The target is peptide deformylase from Histophilus somni, the enzyme that removes the formyl group from newly made bacterial proteins. The site is a largely acidic surface of β-strands, with adjoining loops and helices, and the binder is an antibody Fv.

Target sequence: MALLNVLIYPDERLKTVAEPVSVFDEELQTFIDNMFETMYHEEGIGLAATQVNVHKRIITIDIEGTKENQIVLINPKILESFGETGIEEGCLSLPGLRGFVPRKETVKVKAQNRQGEEFMLDADGLLAICIQHEIDHLNGIVFADHLSPLKRQRMKEKLLKLQKQIAKNR

Starting Fv: VH: QVQLVQSGAEVKKPGSSVKVSCKASGYTSTNDYSNWVRQAPGQGLEWMGWIQPYINMYYYNPKFKGRVTITADKSTSTAYMELSSLRSEDTAVYYCARSKQGGGMDYWGQGTTVTVSS VL: DIVMTQSPDSLAVSLGERATINCRSSQSLLDVKGYNMLEWYQQKPGQPPKLLIYKASNRASGVPDRFSGSGSGTDFTLTISSLQAEDVAVYYCFHNVKTPYTFGGGTKVEIK

Predicted starting complex, target first:
């Protein structure tokens, strides 16, 4: 079990479009376990493989953070979506920052579990928002891309200052 | 102890739908799966699909060509199986069965007889 | 779909004698962790099926020691070491290694 390095916006590797997973082996299982550990260590409820510089279509989610209801979405596709909602979103790749993003209220998702078995998932509420957020990452999109150009620039500046401060302390 | 109690027998006409319920009592785990299995008279067992009710994750056996819908109501600990566009060959006993992730179907309902006749 | 083939279709065994039922799958039943995802079910007339064996060789709770499962990959066996009167039933193998899950055709066990 190992912690993975989370990429921080505006890192260009966050813009990489992820490729499908075709091999479901022990190495994939170890990587997924490491994604969950990284997600919990960073106190997040969702993580996409893009955020740890792995360009495969893999998402981990645990809305309640209890480890009782871990969700793995591999090769996810939103088949249907309905309604309008939104919250102030945060992201492990934009630490300490939040922004309102409009989302679909409900989604029907087709995905594979960590064994490669297909399933359907009908999601609403925070889970639906989280799924859309994490699928954006697999497509090279961060929540800041949904904000106004002015807000986006301000966020870039804040994060660059934070990264410089972290580097000094190292 | 987990117990599964199913709804009563049904007689249906071809082309109609049937919805069978399965109420669980005892401990409910967020990782429990509700499976549906049927058995035509004198025939073997046929797996129809499952639902994991806590997150509403499900899979339907493609053999049923979209005629199966499996749902759950967490507040009543009840799972449902609906089979649409009924045909005479859908005459069977329908069972619900609980499984845990990585485990077998260790608790079964009593079965619900569905008869499809014109 | 993985095809599960049981043999024999029916089996007559004297009380106290050994009964052996075979199940062959069209594909390996090993999962990514190396478990054989094969189960055995017993069904008596007018009753729902009852889980006997999971992961090829583990007895479910309350299942007598005379029931044992063995095999790996594609070839599996259920053994009843000393047949009792209450063991008269149809026995099914079942896999859950990948969806869709399938049952074998069943083996009817009777007393000779």
């Amino acid at each position: 079990m190992a912690l993975l390095n989370v990429l921080i916006y505006p890192d260009e590797r966050l813009k990489t479009v992820a490729e499908p997973v075709s091999v479901f082996d022990e190495e994939l299982q170890t990587f997924i376990d490491n994604m969950f550990e990284t997600m919990y260590h960073e106190e997040g409820i969702g993580l996409a493989a893009t955020q740890v510089n792995v360009h495969k279509r893999i998402i981990t989610i645990d809305i309640e953070g209890t480890k009782e209801n871990q969700i793995v979405l591999i090769n996810p596709k939103i088949l249907e979506s309905f309604g309008e909602t939104g919250i102030e979103e945060g992201c492990l790749s934009l630490p300490g920052l939040r922004g309102f993003v409009p989302r679909k209220e409900t989604v029907k998702v087709k995905a594979q579990n960590r064994q490669g078995e297909e399933f359907m998932l009908d999601a609403d509420g925070l889970l639906a928002i989280c799924i859309q957020h994490e699928i954006d990452h697999l497509n090279g999109i961060v929540f800041a891309d949904h904000l106004s150009p002015l807000k986006r620039q301000r966020m870039k500046e804040k994060l660059l200052k934070l990264q410089k401060q972290i580097a000094k302390n190292r | 102890q987990v117990q599964l109690v199913q709804s009563g027998a049904e007689v249906k006409k071809p082309g109609s739908s049937v919805k069978v319920s399965c109420k669980a009592s005892g401990y409910t785990s967020t990782n429990d799966y509700s499976n549906w299995v049927r058995q035509a008279p004198g025939q073997g067992l046929e797996w129809m699909g499952w639902i994991q009710p806590y997150i509403n994750m499900y899979y339907y056996n493609p053999k049923f060509k979209g005629r199966v819908t499996i749902t759950a109501d967490k507040s009543t600990s009840t799972a449902y199986m609906e089979l649409s566009s009924l045909r005479s060959e859908d005459t069977a006993v329908y069972y619900c069965a609980r499984s845990k992730q990585g485990g077998g179907m260790d608790y079964w309902g009593q079965g619900t007889t569905v008869t499809v006749s014109s | 779909d993985i095809v599960m083939t049981q043999s024999p279709d029916s089996l007559a065994v004297s009380l106290g004698e050994r009964a052996t039922i075979n199940c062959r799958s069209s594909q390996s039943l090993l999962d990514v962790k190396g478990y054989n995802m094969l189960e055995w079910y017993q069904q008596k007339p007018g009753q729902p099926p009852k889980l006997l064996i999971y992961k090829a060789s583990n007895r479910a709770s309350g299942v007598p020691d005379r029931f044992s499962g063995s095999g790996s990959g594609t070839d599996f066996t259920l053994t009843i070491s000393s047949l009792q009167a209450e063991d008269v039933a149809v026995y099914y193998c079942f896999h859950n290694v990948k969806t869709p899950y399938t049952f074998g055709g069943g083996t009817k066990v009777e007393i000779k």

Nothing here has been measured: structures and effects on binding alike are computed. Numbering is sequential along each chain. Antibody residues carry the label VH or VL, and unlabelled residues belong to the target.

At the outset, CDR-H2 pairs with a target strand, the backbones of VH Asn56 and VH Tyr58 hydrogen bonding to those of Asp122 and Met120. On one flank, VH Thr30 and VH Tyr54 meet Asn69. On the other, VL Thr99 and VL Tyr101 bond to Glu117. Each mutant is compared with the parent sequence, meaning the best design so far.

VH T30H performs about as well as the parent sequence in silico and is not retained. Threonine hydrogen bonds to Asn69, whereas histidine only grazes Glu68 and Asn69, suggesting that this bond is dispensable.

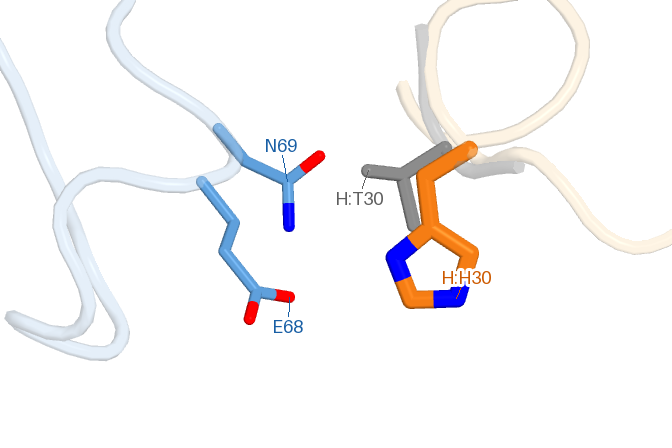
VH T30H beside Glu68 and Asn69, with the old side chain gray, the new one orange and target residues blue. Here and below, any dashes link polar atoms that lie close in one sampled model; only those that persist from model to model count as bonds in the text.

VH N31S with VH I55L outperforms the parent sequence in silico, and both changes are kept. Serine gives up a faint contact with Glu68. Leucine preserves isoleucine's packing against Ile71 and extends it to Asn69, while VH Met57 gains contact with Leu121. A closer fit may explain the gain, though neither change is tested alone.

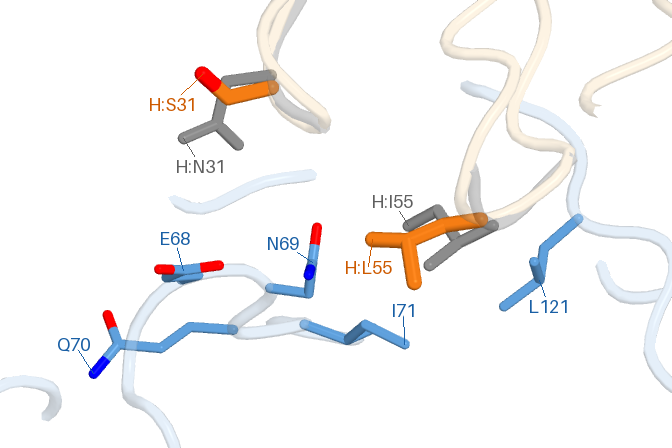
VH I55L and VH N31S with Glu68, Asn69, Ile71 and Leu121.

VH G102R outperforms its parent in silico and is carried forward. Glycine at this CDR-H3 position makes no lasting contact, but arginine lies against Gln115 and forms a salt bridge with Glu117. Its length and positive charge plausibly suit this acidic patch.

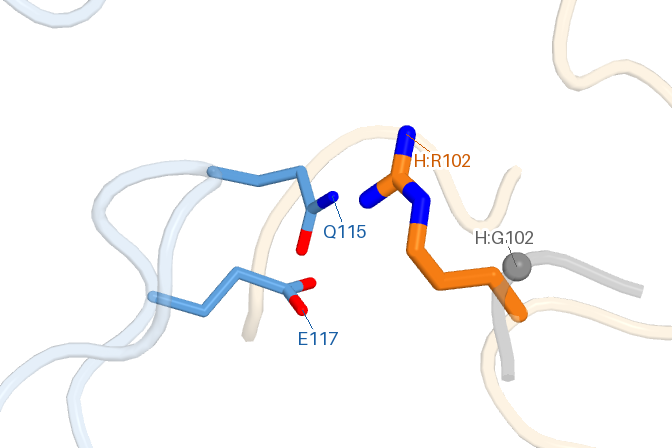
VH G102R with Gln115 and Glu117.

Combining VH S34A, VH Q101E and VL K98Q makes little difference in silico, so the parent stands. VH position 34 has no stable target contact in either form. Glutamate brushes Gln115 as glutamine does, and VL position 98 stays at the fringe of Glu117.

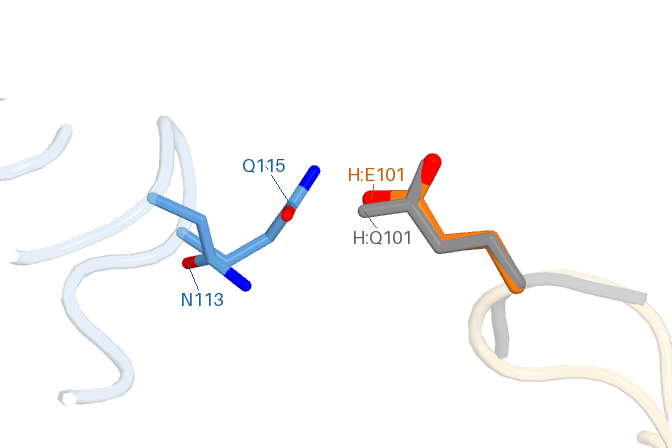
VH Q101E with Asn113 and Gln115.

With VH Y58F and VL Y101L, the mutant underperforms severely in silico. Phenylalanine keeps the backbone pairing and packs along Met120, Leu121 and Asp122, but lacks the hydroxyl that bonds to Lys108 and Asp122. Leucine likewise forfeits the bond to Glu117. Either loss could matter, and a new bond from VL Thr99 to the Glu118 backbone evidently fails to compensate.

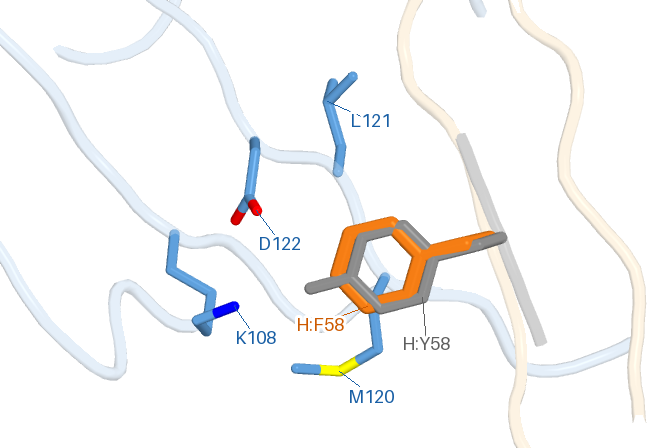
VH Y58F with Lys108, Met120, Leu121 and Asp122.

VH Y54E, VH L55E and VL Y101L together underperform by a wide margin in silico. The parent's residues bond to Glu64, cover Asn69 and Ile71, and bond to Glu117. The mutant cannot be placed reliably, so repulsion between its new carboxylates and the acidic loop is only an inference.

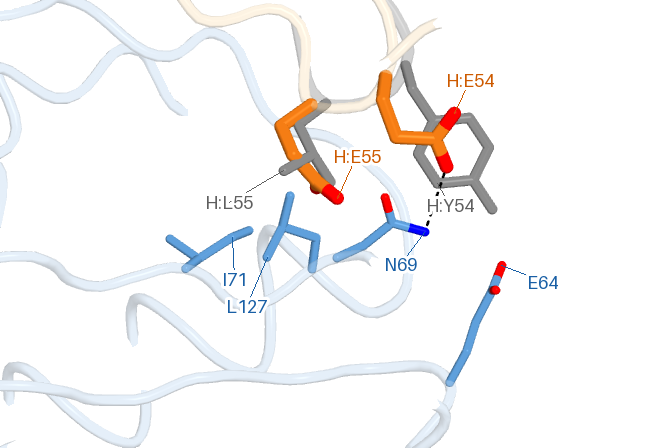
VH L55E and VH Y54E with Glu64, Asn69, Ile71 and Leu127.

The mutant bearing VH N56H, VH Y58S and VH Y59V greatly underperforms in silico. Its binding mode is uncertain. In the parent, this stretch pairs with the target strand, and replacing its aromatic side chains with small ones may leave that pairing poorly supported.

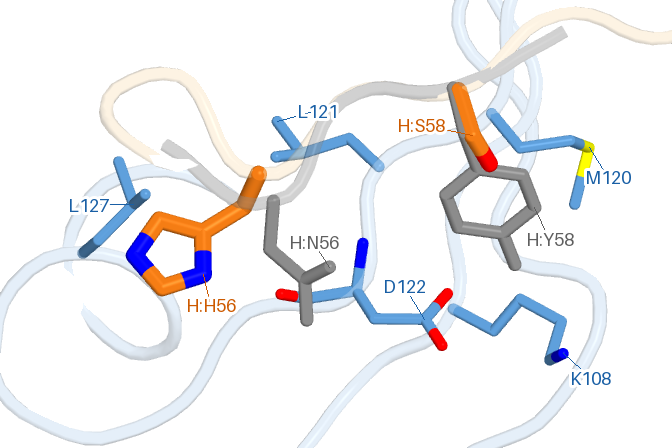
VH Y58S and VH N56H, overlaid on the parent's pose, with Lys108, Met120 and Asp122.

VH Y54H, VH L55H and VL V97Y jointly outperform the parent sequence in silico, and all are adopted. VH His54 retains tyrosine's bond to Glu64 and its packing against Asn69. VH His55 keeps leucine's contacts, reaches Leu127 and hydrogen bonds to the Asn69 backbone, as an imidazole can both pack and bond. VL Tyr97, like valine, only skims Glu117. The new contacts point to VH His55, but its contribution is not isolated.

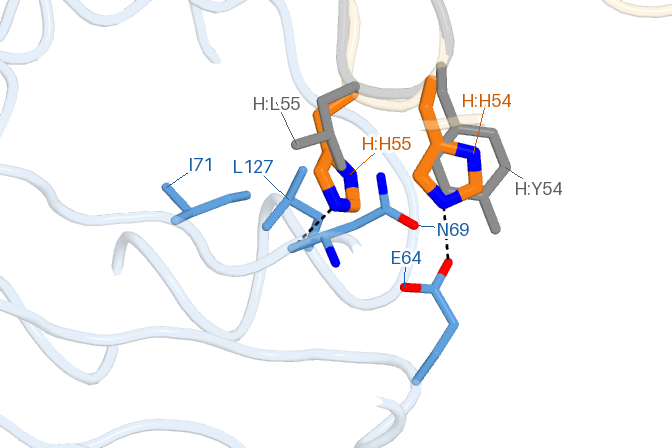
VH L55H and VH Y54H with Glu64, Asn69, Ile71 and Leu127.

Pairing VH Y59V with VL Y101W gives a mutant that underperforms in silico. Valine packs against Phe119, which tyrosine only brushes, but the parent's contact between VH Trp50 and Phe119 disappears. VL Trp101 still bonds to Glu117 without tyrosine's packing there. The lost packing may outweigh the new.

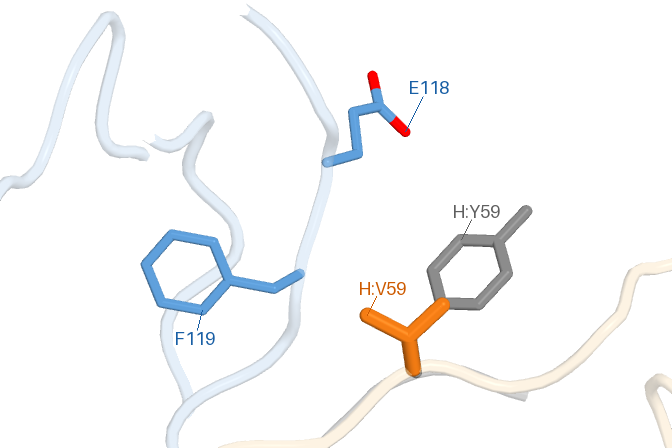
VH Y59V with Glu118 and Phe119.

VH Y58D, VL K98R and VL Y101T in combination underperform heavily in silico, and no dependable pose emerges. The changes remove the tyrosines that engage Lys108, Asp122 and Glu117, along with a marginal lysine. Aspartate would also bring negative charge close to Asp122, which is probably unfavorable.

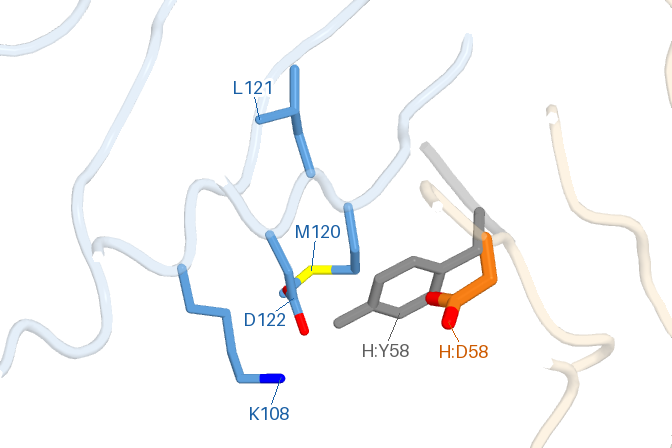
VH Y58D, overlaid on the parent's pose, with Lys108, Met120 and Asp122.

On its own, VH Y58N underperforms the parent sequence by a large margin in silico. Asparagine maintains the backbone pairing and packing with Met120, and even a bond to Asp122. It loses the bond to Lys108 and the packing against Asp122. This single change shows that the tyrosine matters, probably because its ring covers the strand while holding the hydroxyl within reach of Lys108.

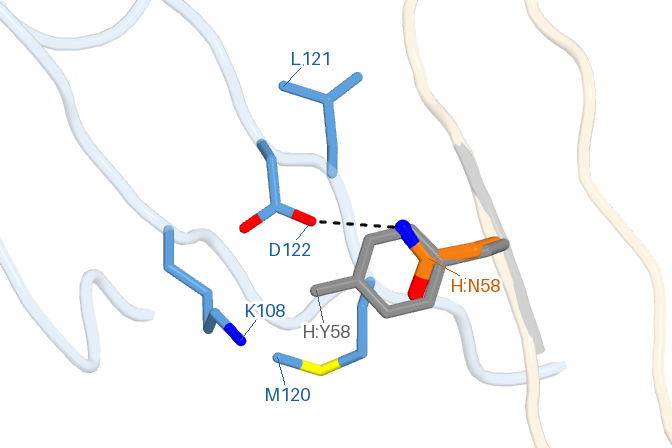
VH Y58N with Lys108, Met120, Leu121 and Asp122.

A mutant with VH H54I, VH Y58L and VL K98Y sharply underperforms in silico. Isoleucine still rests on Asn69 but cannot bond to Glu64, and leucine keeps only the backbone link to Met120. VH Thr30 also releases Asn69, and VH Trp50 leaves Phe119. VL Tyr98 adds a bond to the Gly116 backbone and packing against Gly116 and Glu117, apparently too little to offset these losses.

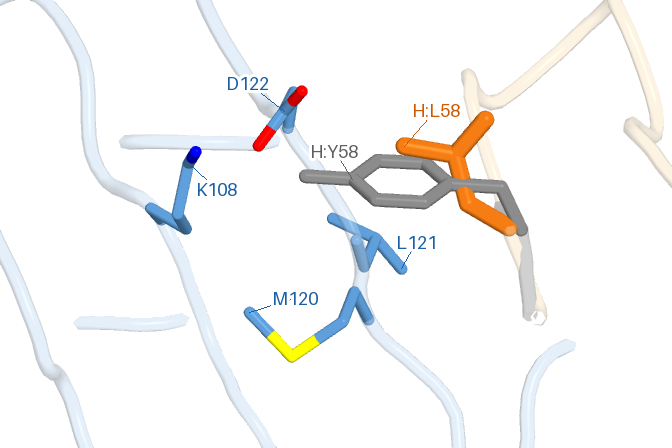
VH Y58L with Lys108, Met120, Leu121 and Asp122.

VH Q101S plus VL V32R underperforms in silico. Serine loses glutamine's light contacts with Asn113 and Gln115. Valine sits against Asp25 in the parent, whereas arginine scarcely reaches Asp25 and Glu26. Opposite charge does not guarantee a salt bridge, and the lost packing may contribute to the decline.

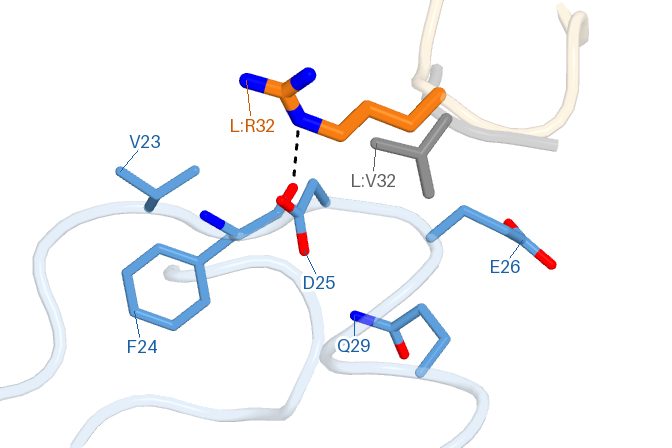
VL V32R with Asp25, Glu26 and Gln29.

Together, VH Q52Y, VH Y59R and VH R102H greatly underperform in silico. VH Tyr52 turns a faint contact with Asn69 into a hydrogen bond, and VH Ser31 replaces VH Thr30 as another partner of that residue. VH Arg59 lies more firmly against Glu118 than tyrosine does, while histidine loosens the contact with Gln115. These mixed shifts do not explain so large a drop.

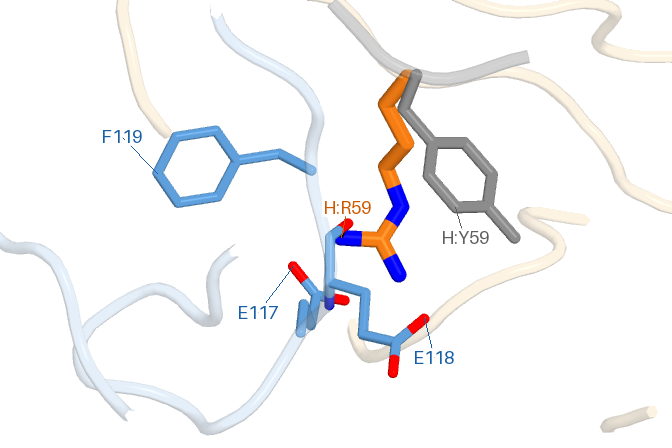
VH Y59R with Glu117, Glu118 and Phe119.

When VH H54N, VH Y58R and VH Y59K are combined, the mutant underperforms severely in silico. Its position on the target is unresolved. Added positive charge seems no substitute for the parent's ring side chains and their bonds to Glu64, Lys108 and Asp122.

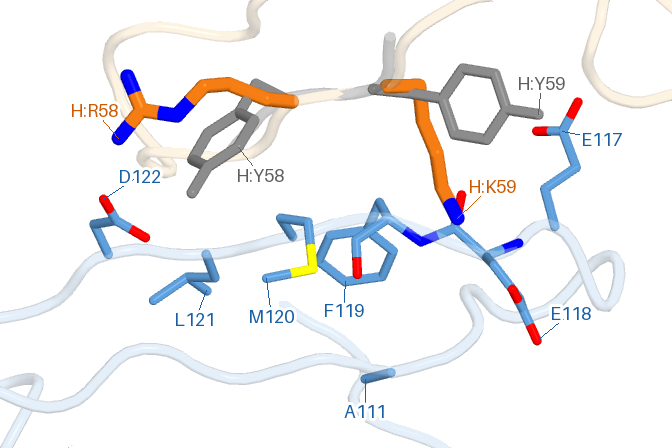
VH Y58R and VH Y59K, overlaid on the parent's pose, with the strand from Glu117 to Asp122.

VH Y59L with VH R102Y underperforms the parent sequence in silico. Leucine exchanges light contacts with Glu118 and Phe119 for packing against Glu117, and tyrosine bonds to Gln115 where arginine packs. VH Trp50 again loses Phe119, a possible cost shared with the earlier mutant pairing VH Y59V and VL Y101W.

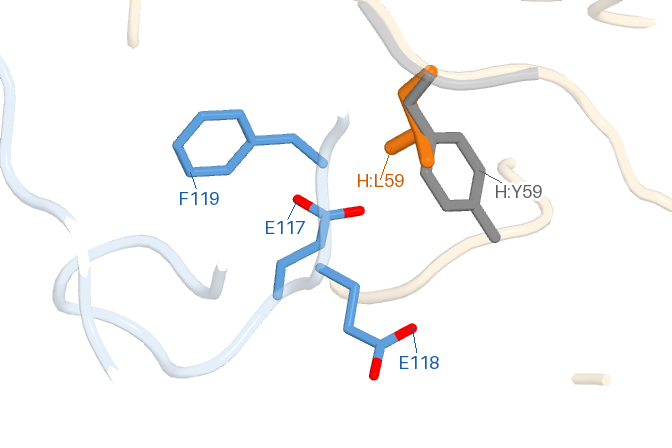
VH Y59L with Glu117, Glu118 and Phe119.

VH T30S, VH R102H and VL T99S roughly match the parent sequence in silico and are not adopted. The serines preserve the threonines' bonds to Asn69 and Glu117, the latter through the backbone. Arginine in this parent packs against Gln115 without its earlier salt bridge. Histidine keeps that packing and also packs and bonds with Glu117, so it appears acceptable in this setting.

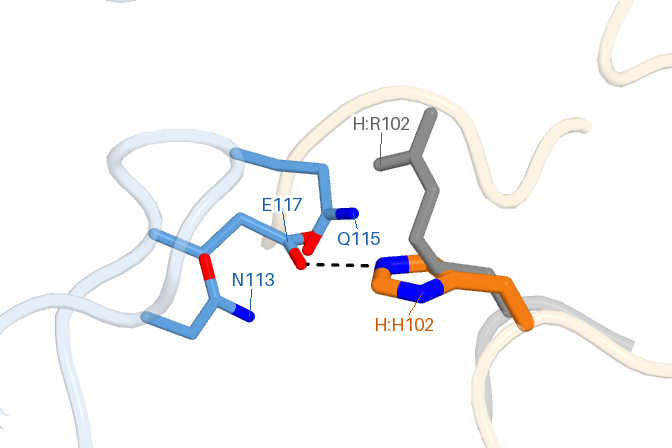
VH R102H with Asn113, Gln115 and Glu117.

The best design carries VH N31S, VH Y54H, VH I55H (by way of leucine), VH G102R and VL V97Y. It far outperforms the starting Fv in silico, and its interface is predicted with confidence.

Final Fv: VH: QVQLVQSGAEVKKPGSSVKVSCKASGYTSTSDYSNWVRQAPGQGLEWMGWIQPHHNMYYYNPKFKGRVTITADKSTSTAYMELSSLRSEDTAVYYCARSKQRGGMDYWGQGTTVTVSS VL: DIVMTQSPDSLAVSLGERATINCRSSQSLLDVKGYNMLEWYQQKPGQPPKLLIYKASNRASGVPDRFSGSGSGTDFTLTISSLQAEDVAVYYCFHNYKTPYTFGGGTKVEIK

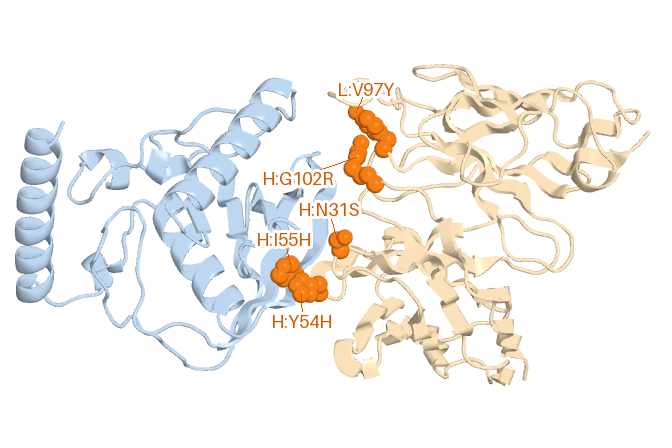
The final complex, with the target pale blue, the Fv pale orange and side chains that differ from the start as orange spheres.

The predictions favor a binder that pairs its CDR-H2 backbone with Met120 and Asp122 and keeps tyrosine at VH position 58 to cover the strand and bond to Lys108 and Asp122. Every mutant lacking that tyrosine falls far behind. Beside it, VH Trp50 and VH Met57 supply hydrophobic packing on Phe119, with the methionine also reaching Leu121.

On one flank, the favored design has histidines at VH positions 54 and 55, which pack while bonding to Glu64 and the Asn69 backbone. On the other, it has a side chain at VH position 102 that reaches Gln115, such as arginine, with VL Tyr101 bonding to Glu117. The predictions argue most clearly against replacing VH Tyr58. More tentatively, since the changes come in groups, they disfavor acidic residues at VH positions 54 and 55, replacing VH Tyr59 or VL Tyr101, and trading close packing for positive charge alone.